Q: The target is a globin domain-containing protein from Bacteroidota.

Target sequence: MTQKQITLVKSSWRLLRDLDQTQVGDLFYSKLFLDHPELRRMFPKEMSGQNQKLIATLHAMVTRLDDINHLQQELTDLAQRHVEYGVRPKHYQYVGAALLWTLESGLGDDWTPATAEAWTTCYQLISGTMIAAAEHTTND

Starting minibinder sequence: DDSEEKEEAFEELKRLQTEKLNKAMEEFRKKNRSSRGGFKELYNEFKRRAEEAEEKIEEFKEELKK

Predicted complex (target, then binder):
């Protein structure tokens, strides 16, 4: 990621945080489960805790984009926990699509082509790191 | 015996409802491209349409029990 892309992700994230975060999280999971209903059984019926974890995880990652070394360690730990939940590489693609769709919906006209490219690059970097970490855990 | 044809029918119905919802929401977003001020309206419209899709799936499930 370039420094300009990091700045775009951080600034657009700040704008998104002005929205009702419960609705943002609910929109994301509702879109994810609409497009991929088979994933619903991997999550609890009561989703308020999951919505809060999503928002907190995204916030932690966005605020640390400048510090890749710490981001690497956090991503490895997160990926290992997701292996325990049965998360597979294709699921990261599904999550990415739902996330970008949700960001576009929340940002509206602030979802510029440059912002979309920055978030796409950001998510590809994060998900690629997590997939690699998960493969190390299950390489046996 | 009992479930494989029903599951295939449910999967096809779900796919059709998903396609309809995604098309409707894309049109809604294009017509209502406001900045963050329009998010609550978009969220409510999505949830309303998703509930309608779930109702159609449940109606189909009940028809199969006949």
């Amino acid at each position: 990621m370039t420094q300009k892309q990091i700045t775009l992700v951080k600034s657009s994230w700040r704008l998104l945080r002005d929205l009702d975060q419960t609705q943002v999280g609910d929109l994301f999971y509702s879109k994810l489960f609409l497009d991929h209903p088979e994933l619903r059984r991997m999550f609890p019926k009561e989703m308020s805790g999951q919505n809060q974890k999503l928002i907190a995880t995204l916030h932690a990652m966005v605020t640390r984009l400048d510090d890749i070394n710490h981001l690497q360690q956090e991503l490895t730990d997160l990926a290992q926990r997701h292996v325990e939940y049965g998360v597979r590489p294709k699921h990261y693609q599904y999550v990415g699509a739902a996330l970008l769709w949700t960001l576009e919906s929340g940002l509206g006209d602030d979802w510029t082509p440059a912002t979309a490219e920055a978030w796409t690059t950001c998510y590809q970097l994060i998900s690629g790191t997590m997939i690699a970490a998960a493969e190390h855990t299950t390489n046996d | 015996d009992d479930s494989e044809e029903k599951e295939e029918a449910f999967e096809e119905l779900k796919r059709l409802q998903t396609e309809k919802l995604n098309k409707a929401m894309e049109e809604f977003r294009k017509k209502n491209r406001s900045s963050r001020g329009g998010f609550k309206e978009l969220y409510n419209e999505f949830k309303r349409r998703a509930e309608e899709a779930e109702e159609k799936i449940e109606e189909f499930k009940e028809e199969l029990k006949k």

A: All structures and changes in binding here are computed predictions, not laboratory measurements.

Q: How is binding affected by the binder mutations L21Y and K47A?

A: Negatively, according to the prediction, so the starting design stays. There, the binder's Leu21 rests against target Leu34, while its Lys47 forms a salt bridge with target Asp26 and a hydrogen bond to target Ser30. Alanine can make neither polar interaction, and tyrosine may be too bulky, but the mutant has no reliable pose to confirm either idea.

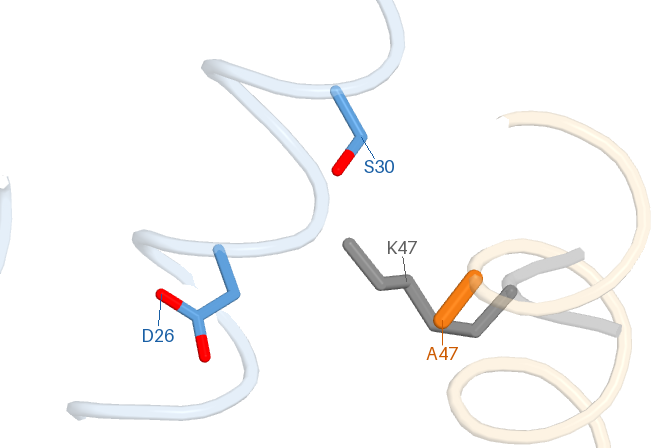
K47A beside target Asp26 and Ser30, with the old side chain gray, the new one orange and target residues blue. Only one of the repeated predictions is pictured each time, with dashes for its possible hydrogen bonds; the text follows the consensus of the predictions, so the two can differ.

Q: Do T18L, N22M and Y43T disrupt the binder's association with the target?

A: Yes, predicted association is severely disrupted, and the mutant, which cannot be placed with confidence, is dropped. Beforehand, binder Thr18 touches target Leu34, and binder Asn22 hydrogen-bonds to target Lys31 and Asp35. Binder Tyr43 lies across target Gln23, Asp26 and Leu27, hydrogen-bonding to the aspartate. Methionine lacks asparagine's amide, and threonine lacks tyrosine's reach, so several losses may add up.

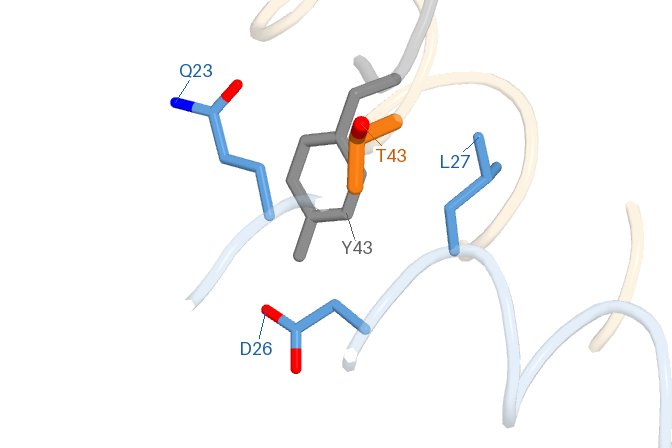
Y43T with target Gln23, Asp26 and Leu27.

Q: Is the version with R33N and Y43T a better binder than the best design so far?

A: No, it is predicted to be a much poorer binder, with no dependable pose. Neutral asparagine cannot keep the salt bridge from Arg33, in the binder's loop, to target Asp109. The Tyr43 ring is also missing again, which makes it a suspect, though Y43T is not tested alone.

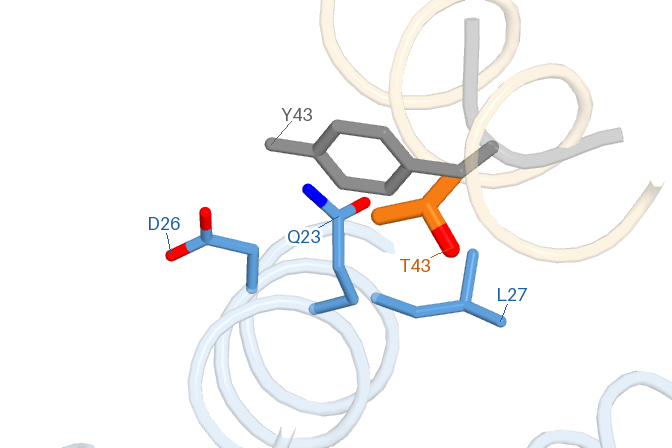
Target Gln23, Asp26 and Leu27 around the Y43T mutation.

Q: What happens to binding with M25I, S35N, Y43T and F46Y?

A: It is predicted to fall sharply, leaving the pose uncertain and the starting design still ahead. Binder Met25 and Ser35 only graze the target, but binder Phe46 nestles among target Leu27, Ser30, Lys31, Leu34 and Trp101. Adding a hydroxyl in that largely nonpolar setting may compound the loss of Tyr43.

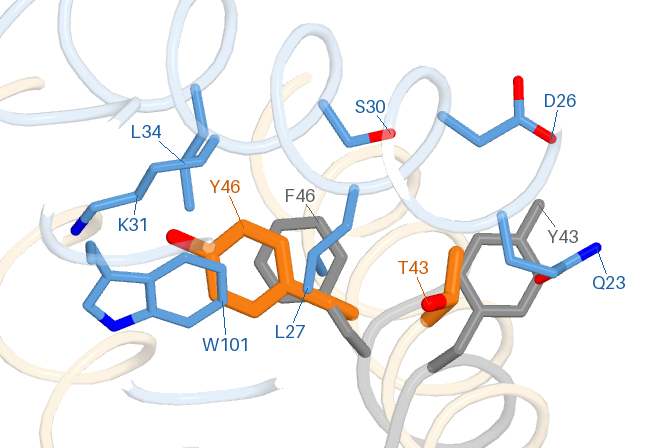
F46Y and Y43T with target Gln23, Asp26, Leu27, Ser30, Lys31, Leu34 and Trp101.

Q: Do R29V, S35A and K47E disrupt association?

A: Yes, badly, in the prediction, and no trustworthy pose emerges. Binder Arg29 originally lies against target Trp101 and Glu104, forming a salt bridge with the glutamate and a hydrogen bond to target Ser105. Valine can form neither. K47E could also set a negative charge against target Asp26, turning attraction into repulsion. None of these mutations is kept.

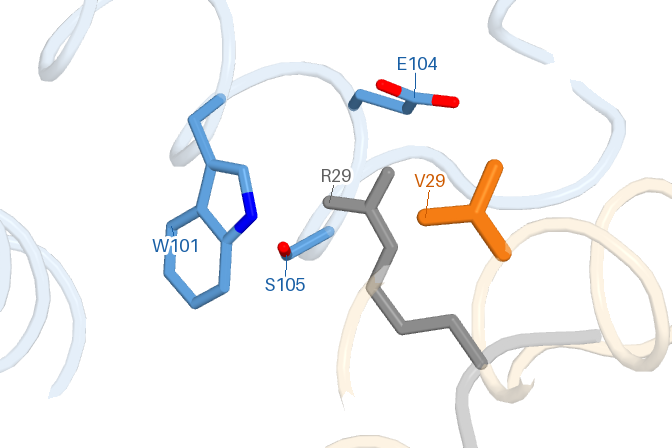
R29V, laid onto the earlier design's pose, with target Trp101, Glu104 and Ser105.

Q: Does the mutant with T18A and E27K bind better than the best design so far?

A: Yes, it is the better binder as modelled, and both mutations carry forward. In the binder's first helix, Ala18 touches target Leu34 as threonine did, while position 27 has no lasting target contact before or after. Binder Phe46 loses its contact with target Lys31. These contacts do not explain the gain.

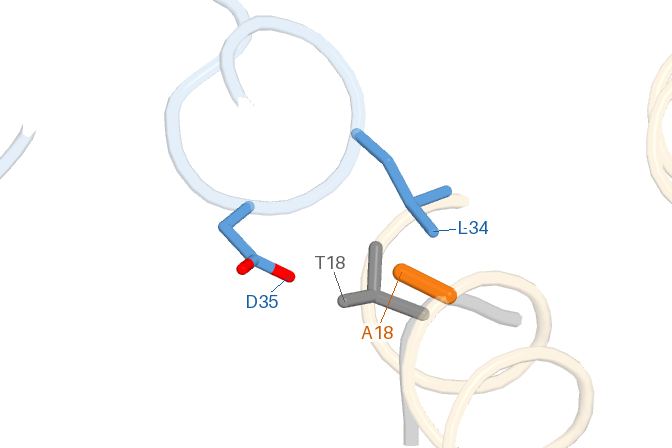
T18A with target Leu34 and Asp35.

Q: How is binding affected by S34G and R36P?

A: It isn't, really, in the prediction, so neither is adopted. Binder position 34 only brushes the target either way. At the start of the binder's second helix, Arg36 touches target Leu15 and forms salt bridges with target Asp18 and Asp110. Proline gives all that up, while binder Leu42 gains contact with target Leu27. Those salt bridges may be dispensable.

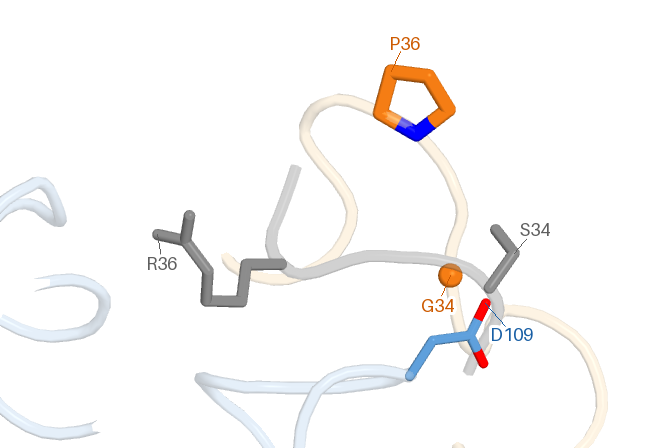
R36P and S34G with target Asp109, the old binder laid onto the new pose.

Q: Do E26D, F39I and F46Y interfere with association?

A: Yes, computed association is far weaker, and the mutant is set aside without a reliable pose. In the best design so far, binder Glu26 hydrogen-bonds to target Trp101, and binder Phe39 sits among target Leu19, Gln23, Val24, Leu27 and Gly106. Branched isoleucine probably fills that space less well than a flat ring, although the shorter aspartate and the hydroxyl at 46 may share the blame.

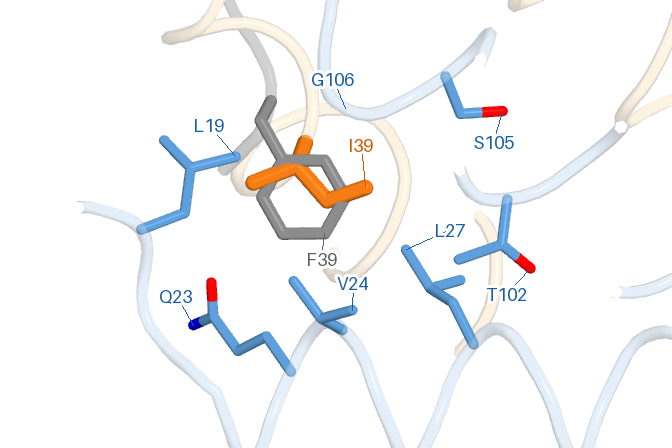
F39I with target Leu19, Gln23, Val24, Leu27, Thr102, Ser105 and Gly106.

Q: Is the version with R33I and F39G a better binder?

A: No, it is expected to bind far more poorly, and its placement is unresolved. In the best design so far, binder Arg33 forms salt bridges with target Glu104 and Asp109 and hydrogen-bonds to the backbone of target Gly108 and Trp111. Isoleucine's side chain can do none of this. Glycine removes the Phe39 ring entirely and may also loosen the binder's second helix.

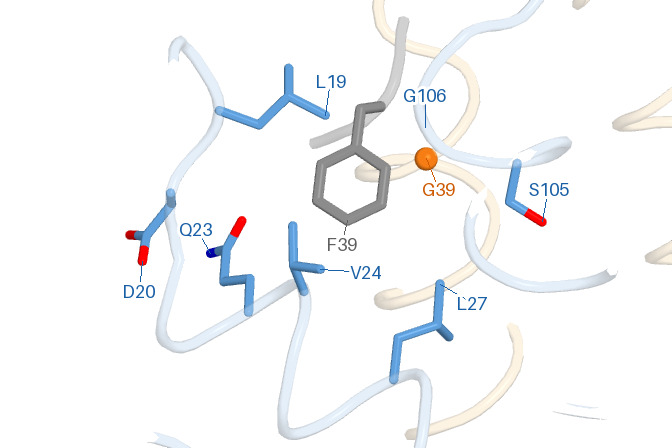
F39G, laid onto the earlier design's pose, with target residues including Leu19, Gln23, Val24, Leu27 and Gly106.

Q: How do R29L and K40E affect binding?

A: Negatively, as modelled, so both are discarded. Binder Leu29 touches target Glu104 and Ser105 but loses arginine's salt bridge, hydrogen bond and contact with target Trp101. Binder position 40 skims target Gln23 either way, and binder Phe39 picks up target Ser105. Losing polar interactions at 29 is a plausible cause, though the charge reversal at 40 could contribute.

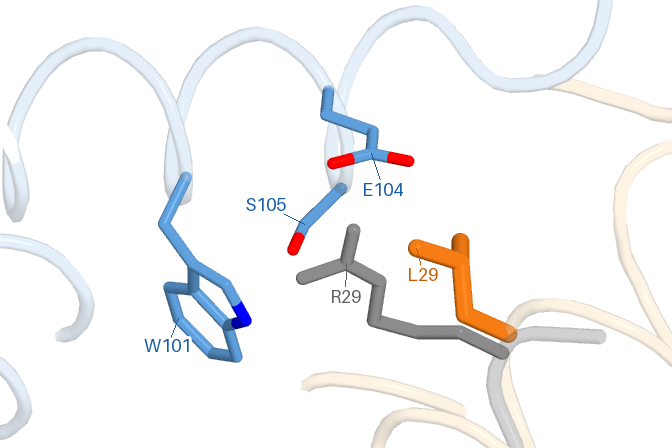
R29L with target Trp101, Glu104 and Ser105.

Q: Do K14Q and L42F disrupt association with the target?

A: No, association is predicted to improve, and this becomes the best design so far. Binder Gln14 meets target Pro37, where lysine had no steady contact. On the binder's second helix, Leu42 reached only target Ser105, whereas Phe42 also reaches target Leu27 and Trp101. The larger ring seems to cover that hydrophobic patch more fully, but either mutation could be responsible.

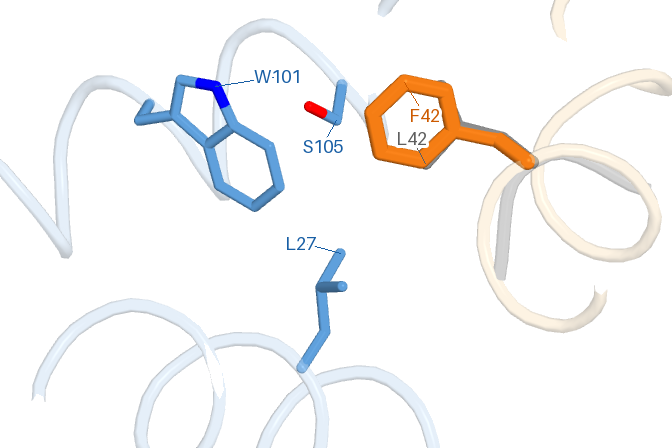
L42F with target Leu27, Trp101 and Ser105.

Q: Does the mutant with M25E and F42Y bind better than that design?

A: No, its predicted binding is much poorer, with no convincing pose. Binder Met25 has no persistent target contact here, while binder Phe42 lies against target Leu27, Trp101 and Ser105. A new charge and a new hydroxyl near this patch could be costly to bury, though their effects cannot be separated.

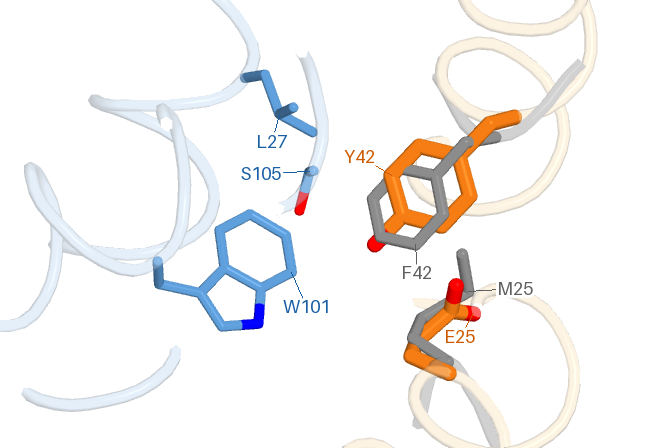
F42Y and M25E with target Leu27, Trp101 and Ser105.

Q: How is binding affected by D2L, L13A, R29Y and E54D?

A: Positively, in the prediction, and all four are kept. Binder positions 2, 13 and 54 make no steady target contact in either form. Binder Tyr29 gives up arginine's salt bridge to target Glu104 and hydrogen bond to target Ser105. Instead it hydrogen-bonds to the Glu104 backbone and rests against that residue and target Gly108. Binder Arg33 also gains a hydrogen bond to the Gly108 backbone and packing against target Gly108 and Asp109. A closer fit to this target loop may explain the gain.

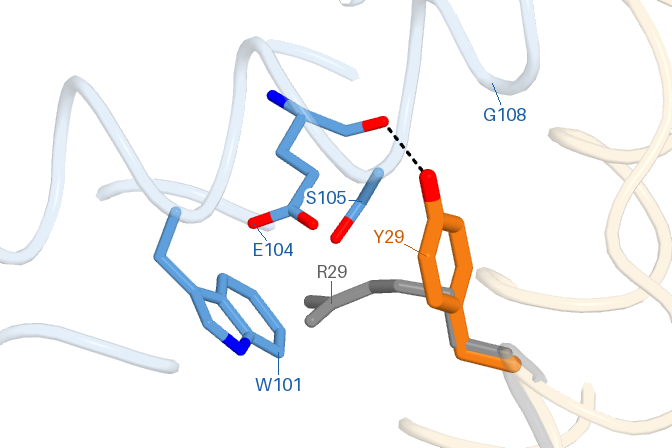
R29Y with target Trp101, Glu104, Ser105 and Gly108.

Q: Do F42Y and Y43F disrupt association?

A: Yes, modelled association weakens, so neither is retained. Both binder rings keep their packing partners, but Phe43 cannot hydrogen-bond to target Asp26, and binder Arg33 loses a hydrogen bond to the backbone of target Trp111. This suggests that a hydroxyl is useful at 43, unwelcome at 42, or both.

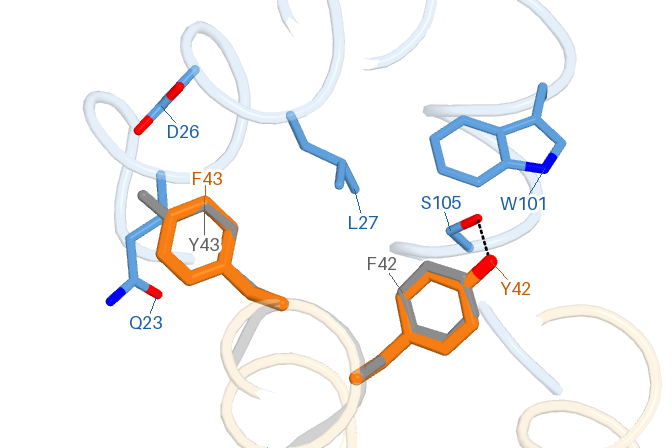
Y43F and F42Y with target Gln23, Asp26, Leu27, Trp101 and Ser105.

Q: Is the version with R36I and F42T a better binder than the best design so far?

A: No, it is predicted to be far poorer, and it docks differently. Binder Ile36 loses the salt bridge to target Asp110. Binder Thr42 leaves target Leu27 and Trp101 and only grazes target Ser105 and Gly108. Since the earlier loss of Arg36 is tolerated, the missing ring at 42 is the likelier cause.

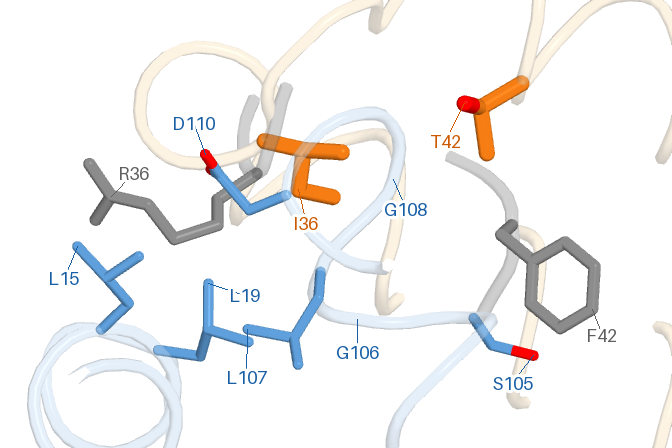
R36I and F42T with target residues including Leu15, Leu19, Ser105, Gly108 and Asp110.

Q: What do L21V, G38A and I57L do to binding?

A: They improve it, as computed, and all three carry forward. Binder Val21 touches target Leu34 as leucine did, and binder positions 38 and 57 have no lasting target contact before or after. The contacts offer no explanation. Alanine favors helices more than glycine does, so G38A might steady the second helix.

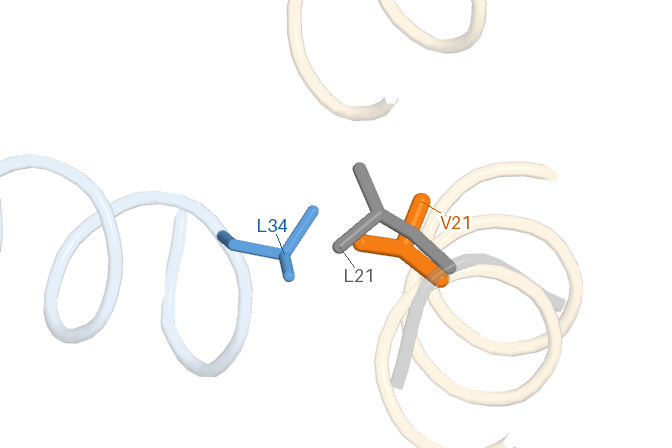
L21V with target Leu34.

Q: Do F42W and Y43D disrupt association?

A: Yes, the predicted disruption is severe, and the mutant is rejected with no settled pose. Tryptophan may be too large for the spot binder Phe42 occupies against target Leu27, Trp101 and Ser105. Aspartate at 43 removes a ring and could repel target Asp26, tyrosine's hydrogen-bond partner.

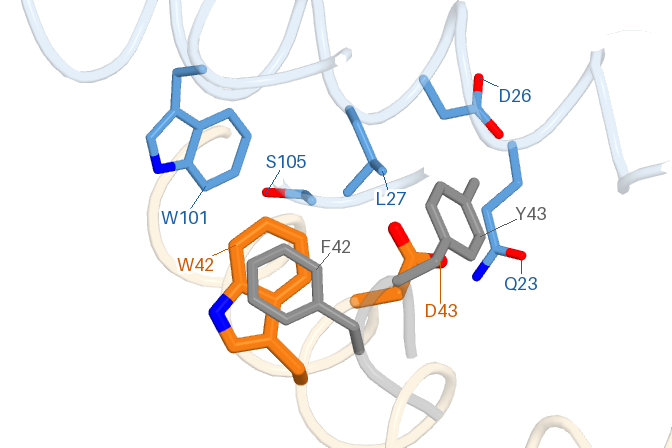
F42W and Y43D with target Gln23, Asp26, Leu27, Trp101 and Ser105.

Q: Is the version with D1S and E8R a better binder?

A: No, the two designs are predicted to be on par, so the best design so far stands. Both positions lie near the binder's N-terminus, and neither holds a target contact before or after mutation.

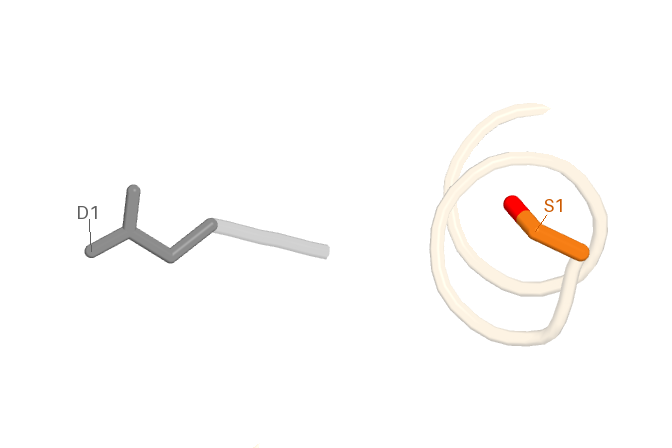
D1S, with the old binder laid onto the new pose and no target residue close enough to draw.

Q: Which design comes out best overall?

A: The one carrying D2L, L13A, K14Q, T18A, L21V, E27K, R29Y, G38A, L42F, E54D and I57L. It is predicted to bind far better than the starting design, with a confidently modelled interface.

Its sequence: DLSEEKEEAFEEAQRLQAEKVNKAMEKFYKKNRSSRGAFKEFYNEFKRRAEEADEKLEEFKEELKK

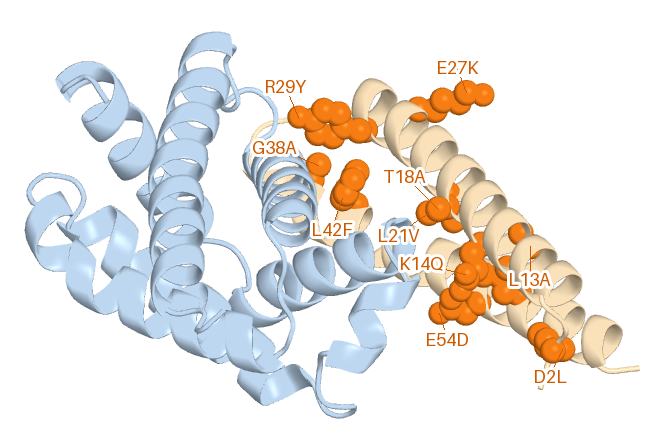
The whole final complex, with the target pale blue, the binder pale orange and side chains that differ from the start as orange spheres.

Q: What does this target want from a binder?

A: The predictions favor an aromatic cluster on the binder's second helix, gathered around target Leu27. That means phenylalanine at 39, 42 and 46, with the latter two also reaching target Trp101, and tyrosine at 43 to hydrogen-bond with target Asp26.

Around that cluster, the favored design keeps polar partners: binder Lys47 for target Asp26 and Ser30, binder Asn22 for target Lys31 and Asp35, and binder Arg33 for target Gly108 and Asp109. At binder position 29, side chains that both pack and hydrogen-bond near target Glu104 fare best, particularly tyrosine. The binder's compact Ala18 and Val21 suffice against target Leu34, and its Gln14 adds contact with target Pro37. The salt bridge from binder Arg36 appears less important.

The predictions disfavor mutants that remove the cluster's rings, add hydroxyls at 42 or 46, put tryptophan at 42, make 29 aliphatic, or face target Asp26 with an acid at 43 or 47. Because every mutant combines mutations, each of these preferences remains an inference.